Mutational analysis of a minibinder against a YybH family protein

The target is a YybH family protein from an unclassified Sphingobium.

Target sequence: MKTKYTAGLIPIALAFAAPGVSAEVPGSAGQKDLVSAHAAWLARVNANDQVEGVKDFTDDALIVGGEGPIVEGRDAVRDYVAILGGRPGFNVAFDLERATVSSDGAIGYVIGSAMITSLDSNRRRVGGRVRLLTVWRKIDGVWKCYIDAPLSVPS

Starting binder sequence: MSSFSYSFPLSPYEFVRFLFSLIESPDLSPEDEEDVFEAIIAFRRGEKVRFTERYLEIYRASR

Structure prediction before any mutation:
């Protein structure tokens, strides 16, 4: 920096603080928290933490897009989580594309690509890439998954 | 253009495919995002899901 003596003046902060609310936009702050909750959820999935993993879902959660029946409600979610946790080497690697939160901060979604894999009976890694959409609700200050929708990438 | 309400019982699979079509639309505005959230809540409550004519065009094209 060749230009000096601007250390005592940060008028740029004043000029760009003029809206006053840019740092407190509810969607922006809620979006960071949602992305963190989503990452923590996948970490629990990959750790096979079934007890805490079930608590990541709402009581009326819906899981759609996998093979098998529609999963709806806490008991079905518990069974689903147990089935996944029983798969040897089950893993989800996620590439975040977008997260969006409603203006009132109460609901949001996360979308991206996921590589979902496990080991077959010959210990070969199998699975594939899906589009993963998850819808989340903020309940008592906590983001919980409301809809979990892994769809296969169309050919 | 005004919005229209449709009273269709969508299966969970049909609704999720519809959500993907809306969310991945290249023209999704912030106003459209709020409509997406309203549709999600209505679907899960068993209420009428509100569609604009634009969303119906996206839905039909995704079939």
């Amino acid at each position: 920096m060749k230009t000096k003596y601007t250390a005592g003046l940060i008028p740029i902060a004043l000029a760009f603080a003029a809206p006053g609310v840019s740092a407190e936009v509810p969607g922006s702050a809620g979006q960071k928290d949602l992305v963190s909750a989503h990452a923590a959820w996948l970490a629990r999935v990959n750790a096979n933490d079934q007890v805490e993993g079930v608590k990541d879902f709402t009581d009326d959660a819906l899981i759609v897009g996998g093979e098998g029946p529609i999963v709806e409600g806490r008991d079905a979610v518990r069974d689903y989580v147990a089935i996944l946790g029983g798969r040897p080497g089950f893993n989800v690697a996620f590439d975040l594309e977008r997260a969006t939160v409603s203006s009132d901060g109460a609901i949001g979604y996360v979308i991206g690509s996921a590589m979902i894999t496990s080991l077959d009976s010959n210990r070969r890694r199998v699975g594939g890439r899906v589009r993963l959409l998850t819808v989340w609700r903020k309940i008592d200050g906590v983001w919980k998954c409301y809809i979990d929708a892994p769809l296969s990438v169309p050919s | 253009m005004s919005s229209f309400s449709y009273s269709f019982p969508l299966s969970p699979y049909e609704f999720v495919r519809f959500l993907f079509s809306l969310i991945e639309s290249p023209d999704l505005s912030p106003e459209d995002e709020e409509d997406v959230f309203e549709a999600i809540i209505a679907f899960r409550r068993g209420e009428k899901v509100r569609f604009t004519e634009r969303y119906l065009e996206i839905y039909r094209a995704s079939r």

All structures and binding outcomes described here are computed predictions rather than experimental measurements.

1. Leu28Lys/Arg44Val alters the binder's loop and second helix. Leu28 grazes target Arg98 and Tyr109, while Arg44 contacts target Asp60, Leu62, Tyr146 and Ile147 and pairs with Glu72. This variant is predicted to bind more weakly than the starting design, which remains the parent sequence. Val44 retains only target Tyr146, and Lys28 approaches the target's positive Arg98, so lost contacts or repulsion could be responsible.

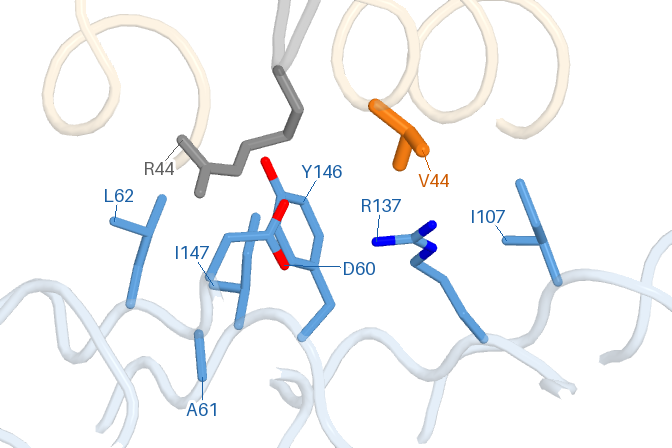
Arg44Val near target Asp60, Leu62 and Tyr146, with the old side chain gray, the new one orange and target residues blue. Dashes in these pictures mark polar contacts in a single prediction; the discussion ignores those that don't recur across predictions.

2. Pro12Gln replaces a first-helix residue resting against target Leu62 and Ile70. Carrying it, the binder is expected to attach about as firmly, and the parent sequence stands. Glutamine keeps both contacts and adds a hydrogen bond to target Glu72, which perhaps only repays the cost of displacing water.

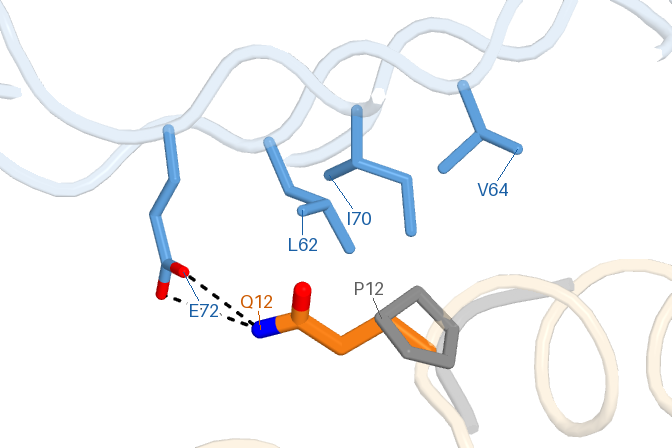
Pro12Gln beside target Leu62, Ile70 and Glu72.

3. Glu34Leu/Ile40Tyr changes two second-helix residues: Glu34 touches target Ser102 and hydrogen-bonds to the Ser103 backbone, while Ile40 meets target Val135 and Tyr146. The predicted verdict is greatly reduced binding, and both mutations are discarded. The binder docks differently, with Leu34 against target Tyr146 and Tyr40 against target Val64. Tyrosine may be too large for the original site, although its effect is not isolated.

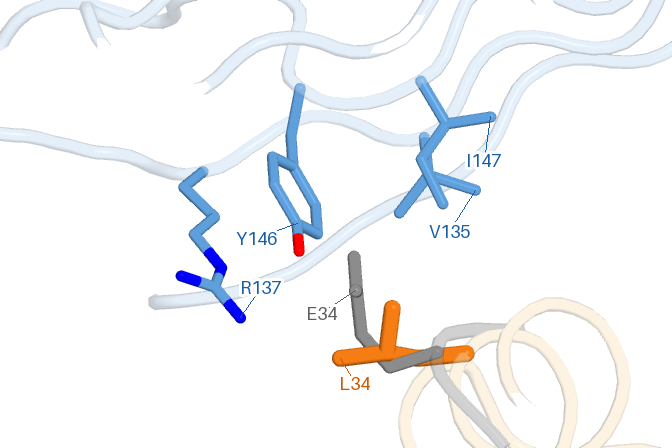
Glu34Leu near target Val135 and Tyr146, with the old binder superposed on the new pose.

4. Glu33Asp shortens a second-helix side chain that touches target Thr100 and hydrogen-bonds to target Tyr109. The mutation is modelled as roughly affinity-neutral and is not adopted. Aspartate loses Thr100 but preserves both the bond and the packing with Tyr109, which apparently suffices.

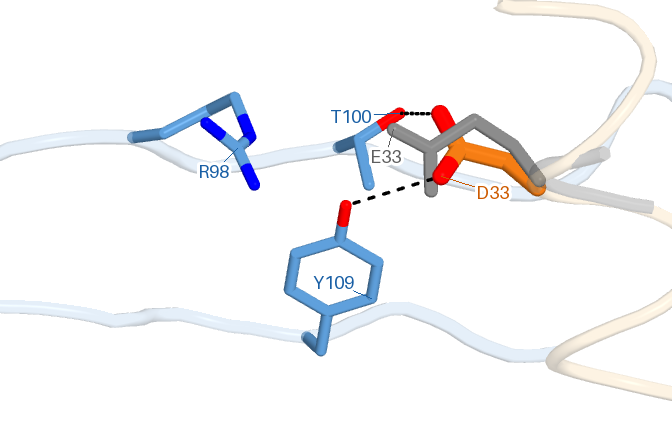
Glu33Asp beside target Thr100 and Tyr109.

5. Tyr13Arg/Glu33Asp combines that shortening with replacement of a first-helix tyrosine that contacts target Val64, Ile70 and the Gly68 backbone. Predicted binding rises, and this variant becomes the parent sequence. Arg13 hydrogen-bonds to the backbones of target Gly65, Gly66 and Gly68, while Asp33 bonds to target Tyr5 and Tyr109. Since Glu33Asp alone is neutral, arginine probably drives the gain, its hydrogen-bond donors suiting the accessible carbonyls of a glycine-rich loop.

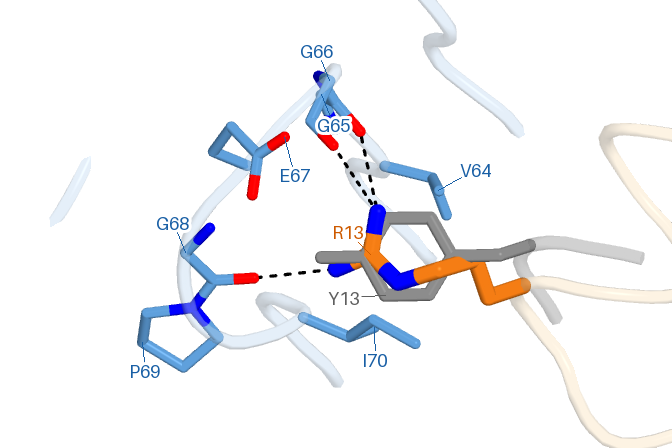
Tyr13Arg beside target Gly65, Gly66, Gly68 and Ile70.

6. Phe20Tyr/Asp33Leu adds a hydroxyl to a first-helix ring lying against target Arg131, Leu133, Ala149 and Leu151, and removes the carboxylate bonded to target Tyr5 and Tyr109. The variant is expected to bind far more weakly and is set aside. The pose shifts, leaving Tyr20 without a stable partner and Leu33 against target Tyr109, Leu133 and Val135. Either a hydroxyl on a largely nonpolar patch or the lost hydrogen bonds could explain this.

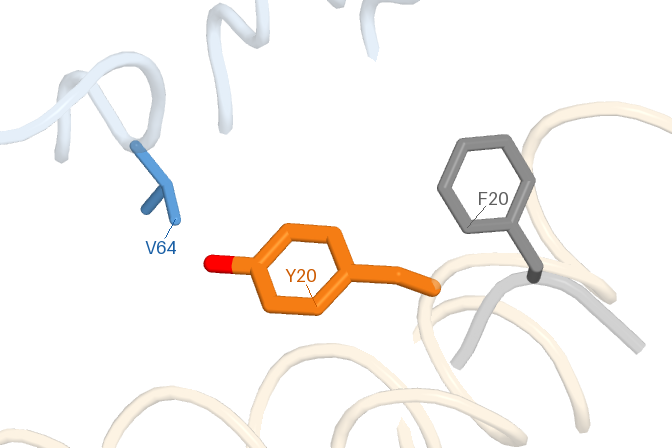
Phe20Tyr and target Val64, with the old binder superposed on the new pose.

7. Ile23Gly/Asp27Glu removes a first-helix side chain nestled against target Tyr109, Ile111 and Leu133, and lengthens a loop residue paired with target Lys4. With these mutations, the binder is expected to attach much less firmly, so neither is kept. Gly23 offers only a backbone hydrogen bond, to target Arg131 instead of Arg98, and Glu27 has no lasting contact. Lost hydrophobic packing is a plausible cause, possibly compounded by the missing salt bridge.

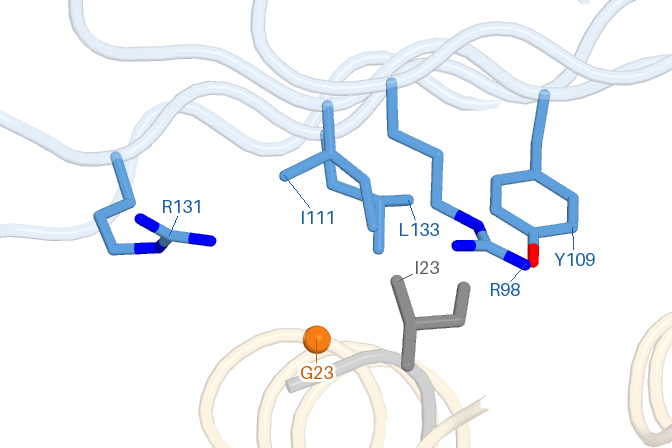
Ile23Gly among target Tyr109, Ile111 and Leu133.

8. Pro30Ile/Glu31Pro alters the beginning of the second helix, where Pro30 touches target Tyr5 and Glu31 brushes target Lys2 and Thr3. The computed verdict is reduced binding, and the parent sequence is retained. Neither new residue engages the target consistently. Moving the proline may disturb the start of the helix, in addition to costing the Tyr5 contact.

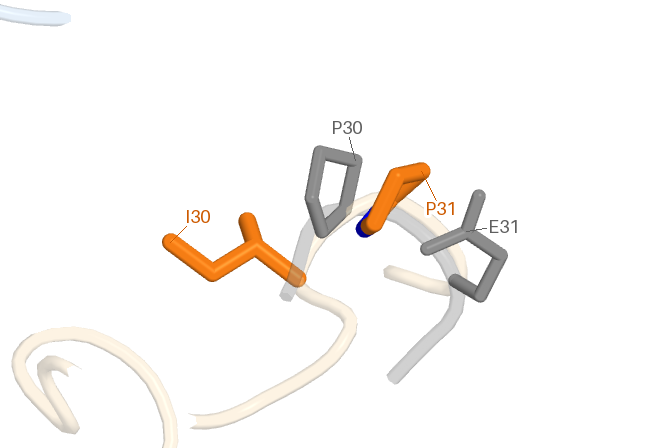
Pro30Ile/Glu31Pro, with the old binder superposed on the new pose and no target residue near enough to draw.

9. Phe15Leu/Phe43Leu removes a ring from each helix: Phe15 lightly contacts target Ile147, and Phe43 leans on target Leu62. The pair is modelled as strongly affinity-reducing and is rejected. Leu15 only skims the target, Leu43 disengages, and binder Asp33 and Ile40 lose packing against target Tyr109 and Ile107, respectively. The rings' modest contacts hardly explain so large an effect; they may also brace the helices.

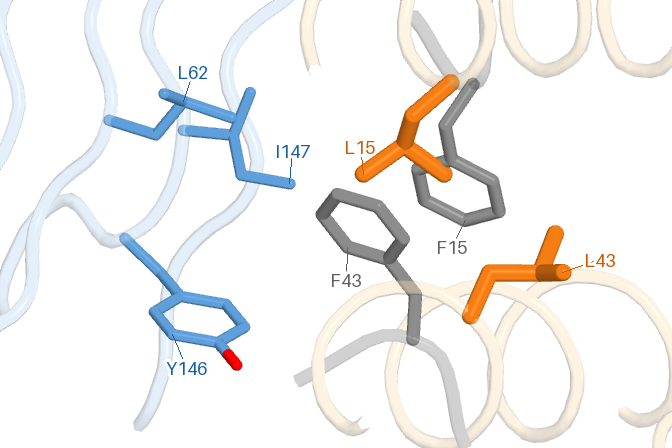
Phe15Leu/Phe43Leu near target Leu62, Tyr146 and Ile147.

10. Ile41Glu places a charge at a second-helix position that just reaches target Ile107. Predicted binding stays about level, leaving the parent sequence unchanged. Glu41 makes only glancing contact with target Ile107 and Arg137, suggesting a tolerant edge position. Binder Arg44 loses its salt bridge to target Asp60 without evident cost.

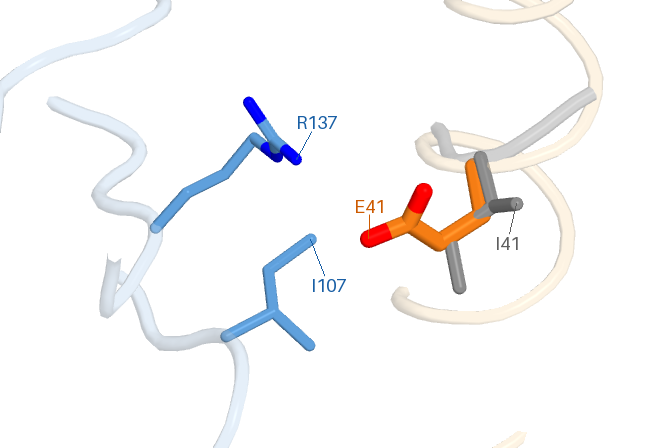
Ile41Glu near target Ile107 and Arg137.

11. Pro30Asp/Arg44Glu replaces the proline touching target Tyr5 and the arginine that now pairs with target Asp60 and lies against Arg137 and Tyr146. The variant is predicted to show weaker binding and is not carried forward. Glu44 gains a salt bridge to target Arg137 but sits near the negative Asp60, while Asp30 merely grazes target Lys2. Repulsion or the lost proline contact may outweigh the new pairing.

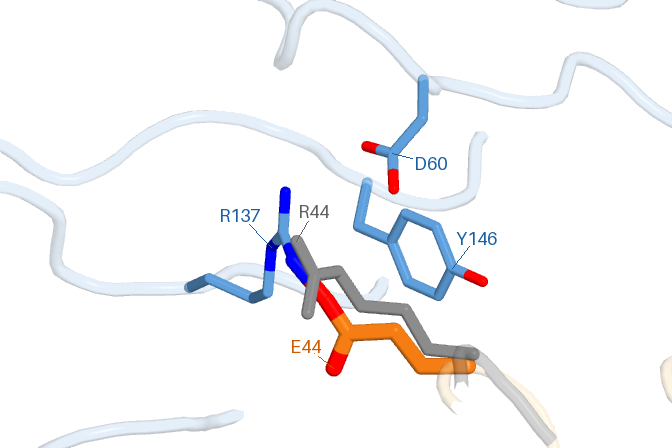
Arg44Glu among target Asp60, Arg137 and Tyr146.

12. Phe37Tyr modifies a second-helix ring seated against target Thr100, Val101, Ser102, Ile107, Gly108 and Tyr109. Carrying this mutation, the binder is predicted to attach far less firmly, so phenylalanine stays. Tyrosine hydrogen-bonds to target Thr100 and the Val101 backbone, but the pose shifts. The site probably fits phenylalanine too closely to accept a hydroxyl without displacing the binder.

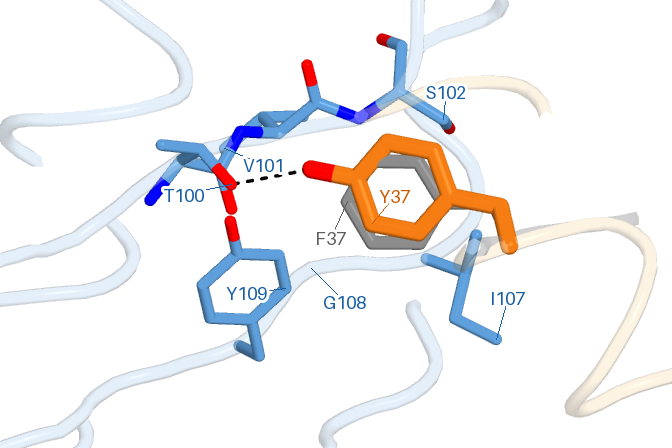
Phe37Tyr against target Thr100, Val101, Ile107 and Tyr109.

13. Asp32Asn/Arg44Lys neutralizes a second-helix residue with no persistent target contact and exchanges the arginine adjoining target Asp60, Arg137 and Tyr146. The predicted verdict is sharply reduced binding, and neither mutation is retained. Lys44 touches only target Tyr146. Positive charge alone may not replace arginine's reach and flat packing surface, although a contribution from Asn32 cannot be excluded.

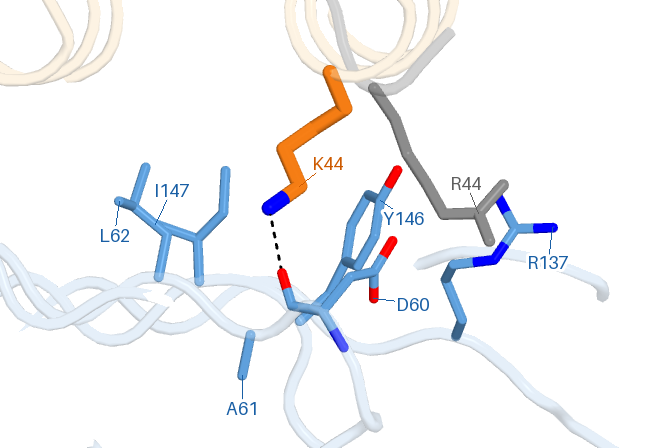
Arg44Lys near target Asp60, Arg137 and Tyr146.

14. Leu28Tyr enlarges a loop residue that contacts target Tyr5 in the parent sequence. The mutation is computed to be affinity-enhancing and is carried forward. Tyr28 hydrogen-bonds to target Tyr109, suggesting that its length and hydroxyl let the loop reinforce a patch already used by both binder helices.

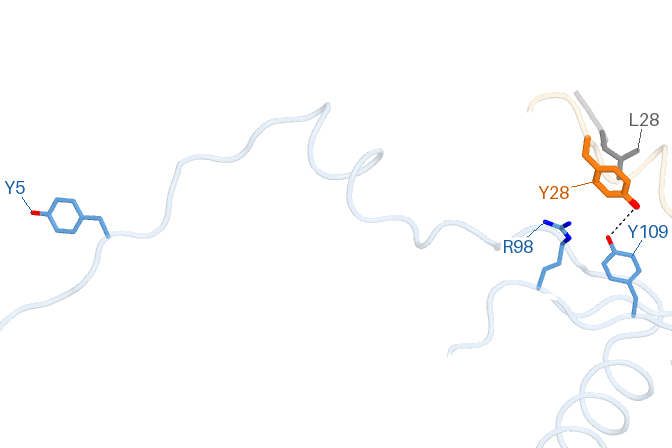
Leu28Tyr near target Tyr5, Arg98 and Tyr109.

15. Asp35Tyr/Ile41Glu changes a second-helix aspartate lacking any regular target partner, together with the isoleucine bordering target Ile107. Predicted binding rises, making this variant the parent sequence. The contacts do not explain the gain, as Tyr35 remains unengaged and Glu41 only brushes Ile107. Because Ile41Glu alone is neutral in an earlier parent sequence, Asp35Tyr may contribute, perhaps by removing a poor helix former.

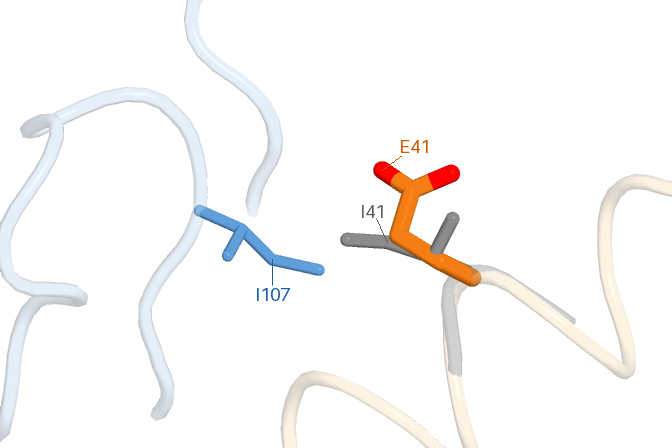
Ile41Glu beside target Ile107.

16. Leu19Ile/Glu24Leu alters the first helix, where Leu19 meets target Leu133, and Glu24 touches target Ile111 and forms a salt bridge with Arg131. The variant is expected to bind on par with the parent sequence, which is retained. Ile19 scarcely reaches target Leu133, while Leu24 lies against target Ile111 and Arg131. Nonpolar packing may compensate for the lost charge pair.

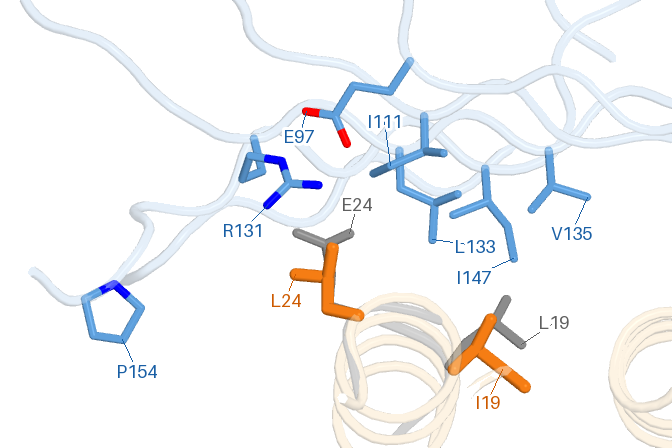
Leu19Ile/Glu24Leu near target Ile111, Arg131 and Leu133.

The best design overall carries Tyr13Arg/Leu28Tyr/Glu33Asp/Asp35Tyr/Ile41Glu. Its interface is modelled with confidence, and its predicted binding is far better than that of the starting design.

Final binder sequence: MSSFSYSFPLSPREFVRFLFSLIESPDYSPEDDEYVFEAIEAFRRGEKVRFTERYLEIYRASR

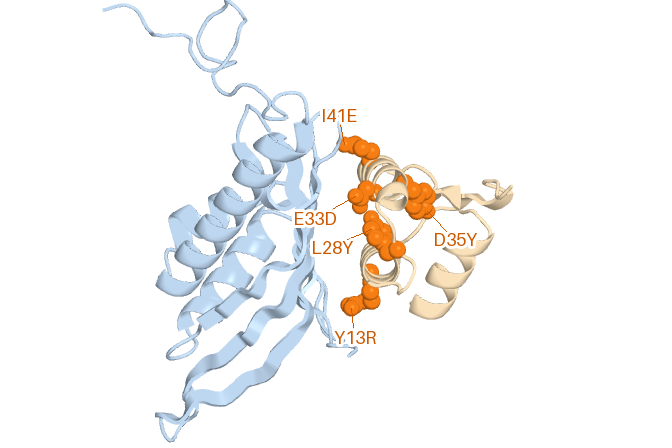
The final complex, with the target pale blue, the binder pale orange and the mutated side chains as orange spheres.

The predictions favor a binder that covers the target's strands with closely fitting nonpolar side chains. Binder Phe37 occupies the site between target Thr100 and Tyr109; Phe20 and Ile23 together cover target Ile111, Leu133 and Leu151; and Val16 and Ile40 meet target Val64 and Val135, respectively. Around this core, the favored binder residues are arginine at 13 for the target's glycine-rich loop, tyrosine at 28 and either acidic residue at 33 for target Tyr109, and arginine at 44 against target Tyr146, although its salt bridge to Asp60 appears dispensable. Binder positions 12, 19, 24 and 41 tolerate the replacements tried.

The clearest thing to avoid is a hydroxyl on binder Phe37, even though it adds hydrogen bonds. With less certainty, because the mutations come in pairs, the predictions also disfavor tyrosine at binder position 20 or 40, glycine at 23, leucine at 33, removal of the rings at 15 and 43, and replacement of Pro30 or Arg44.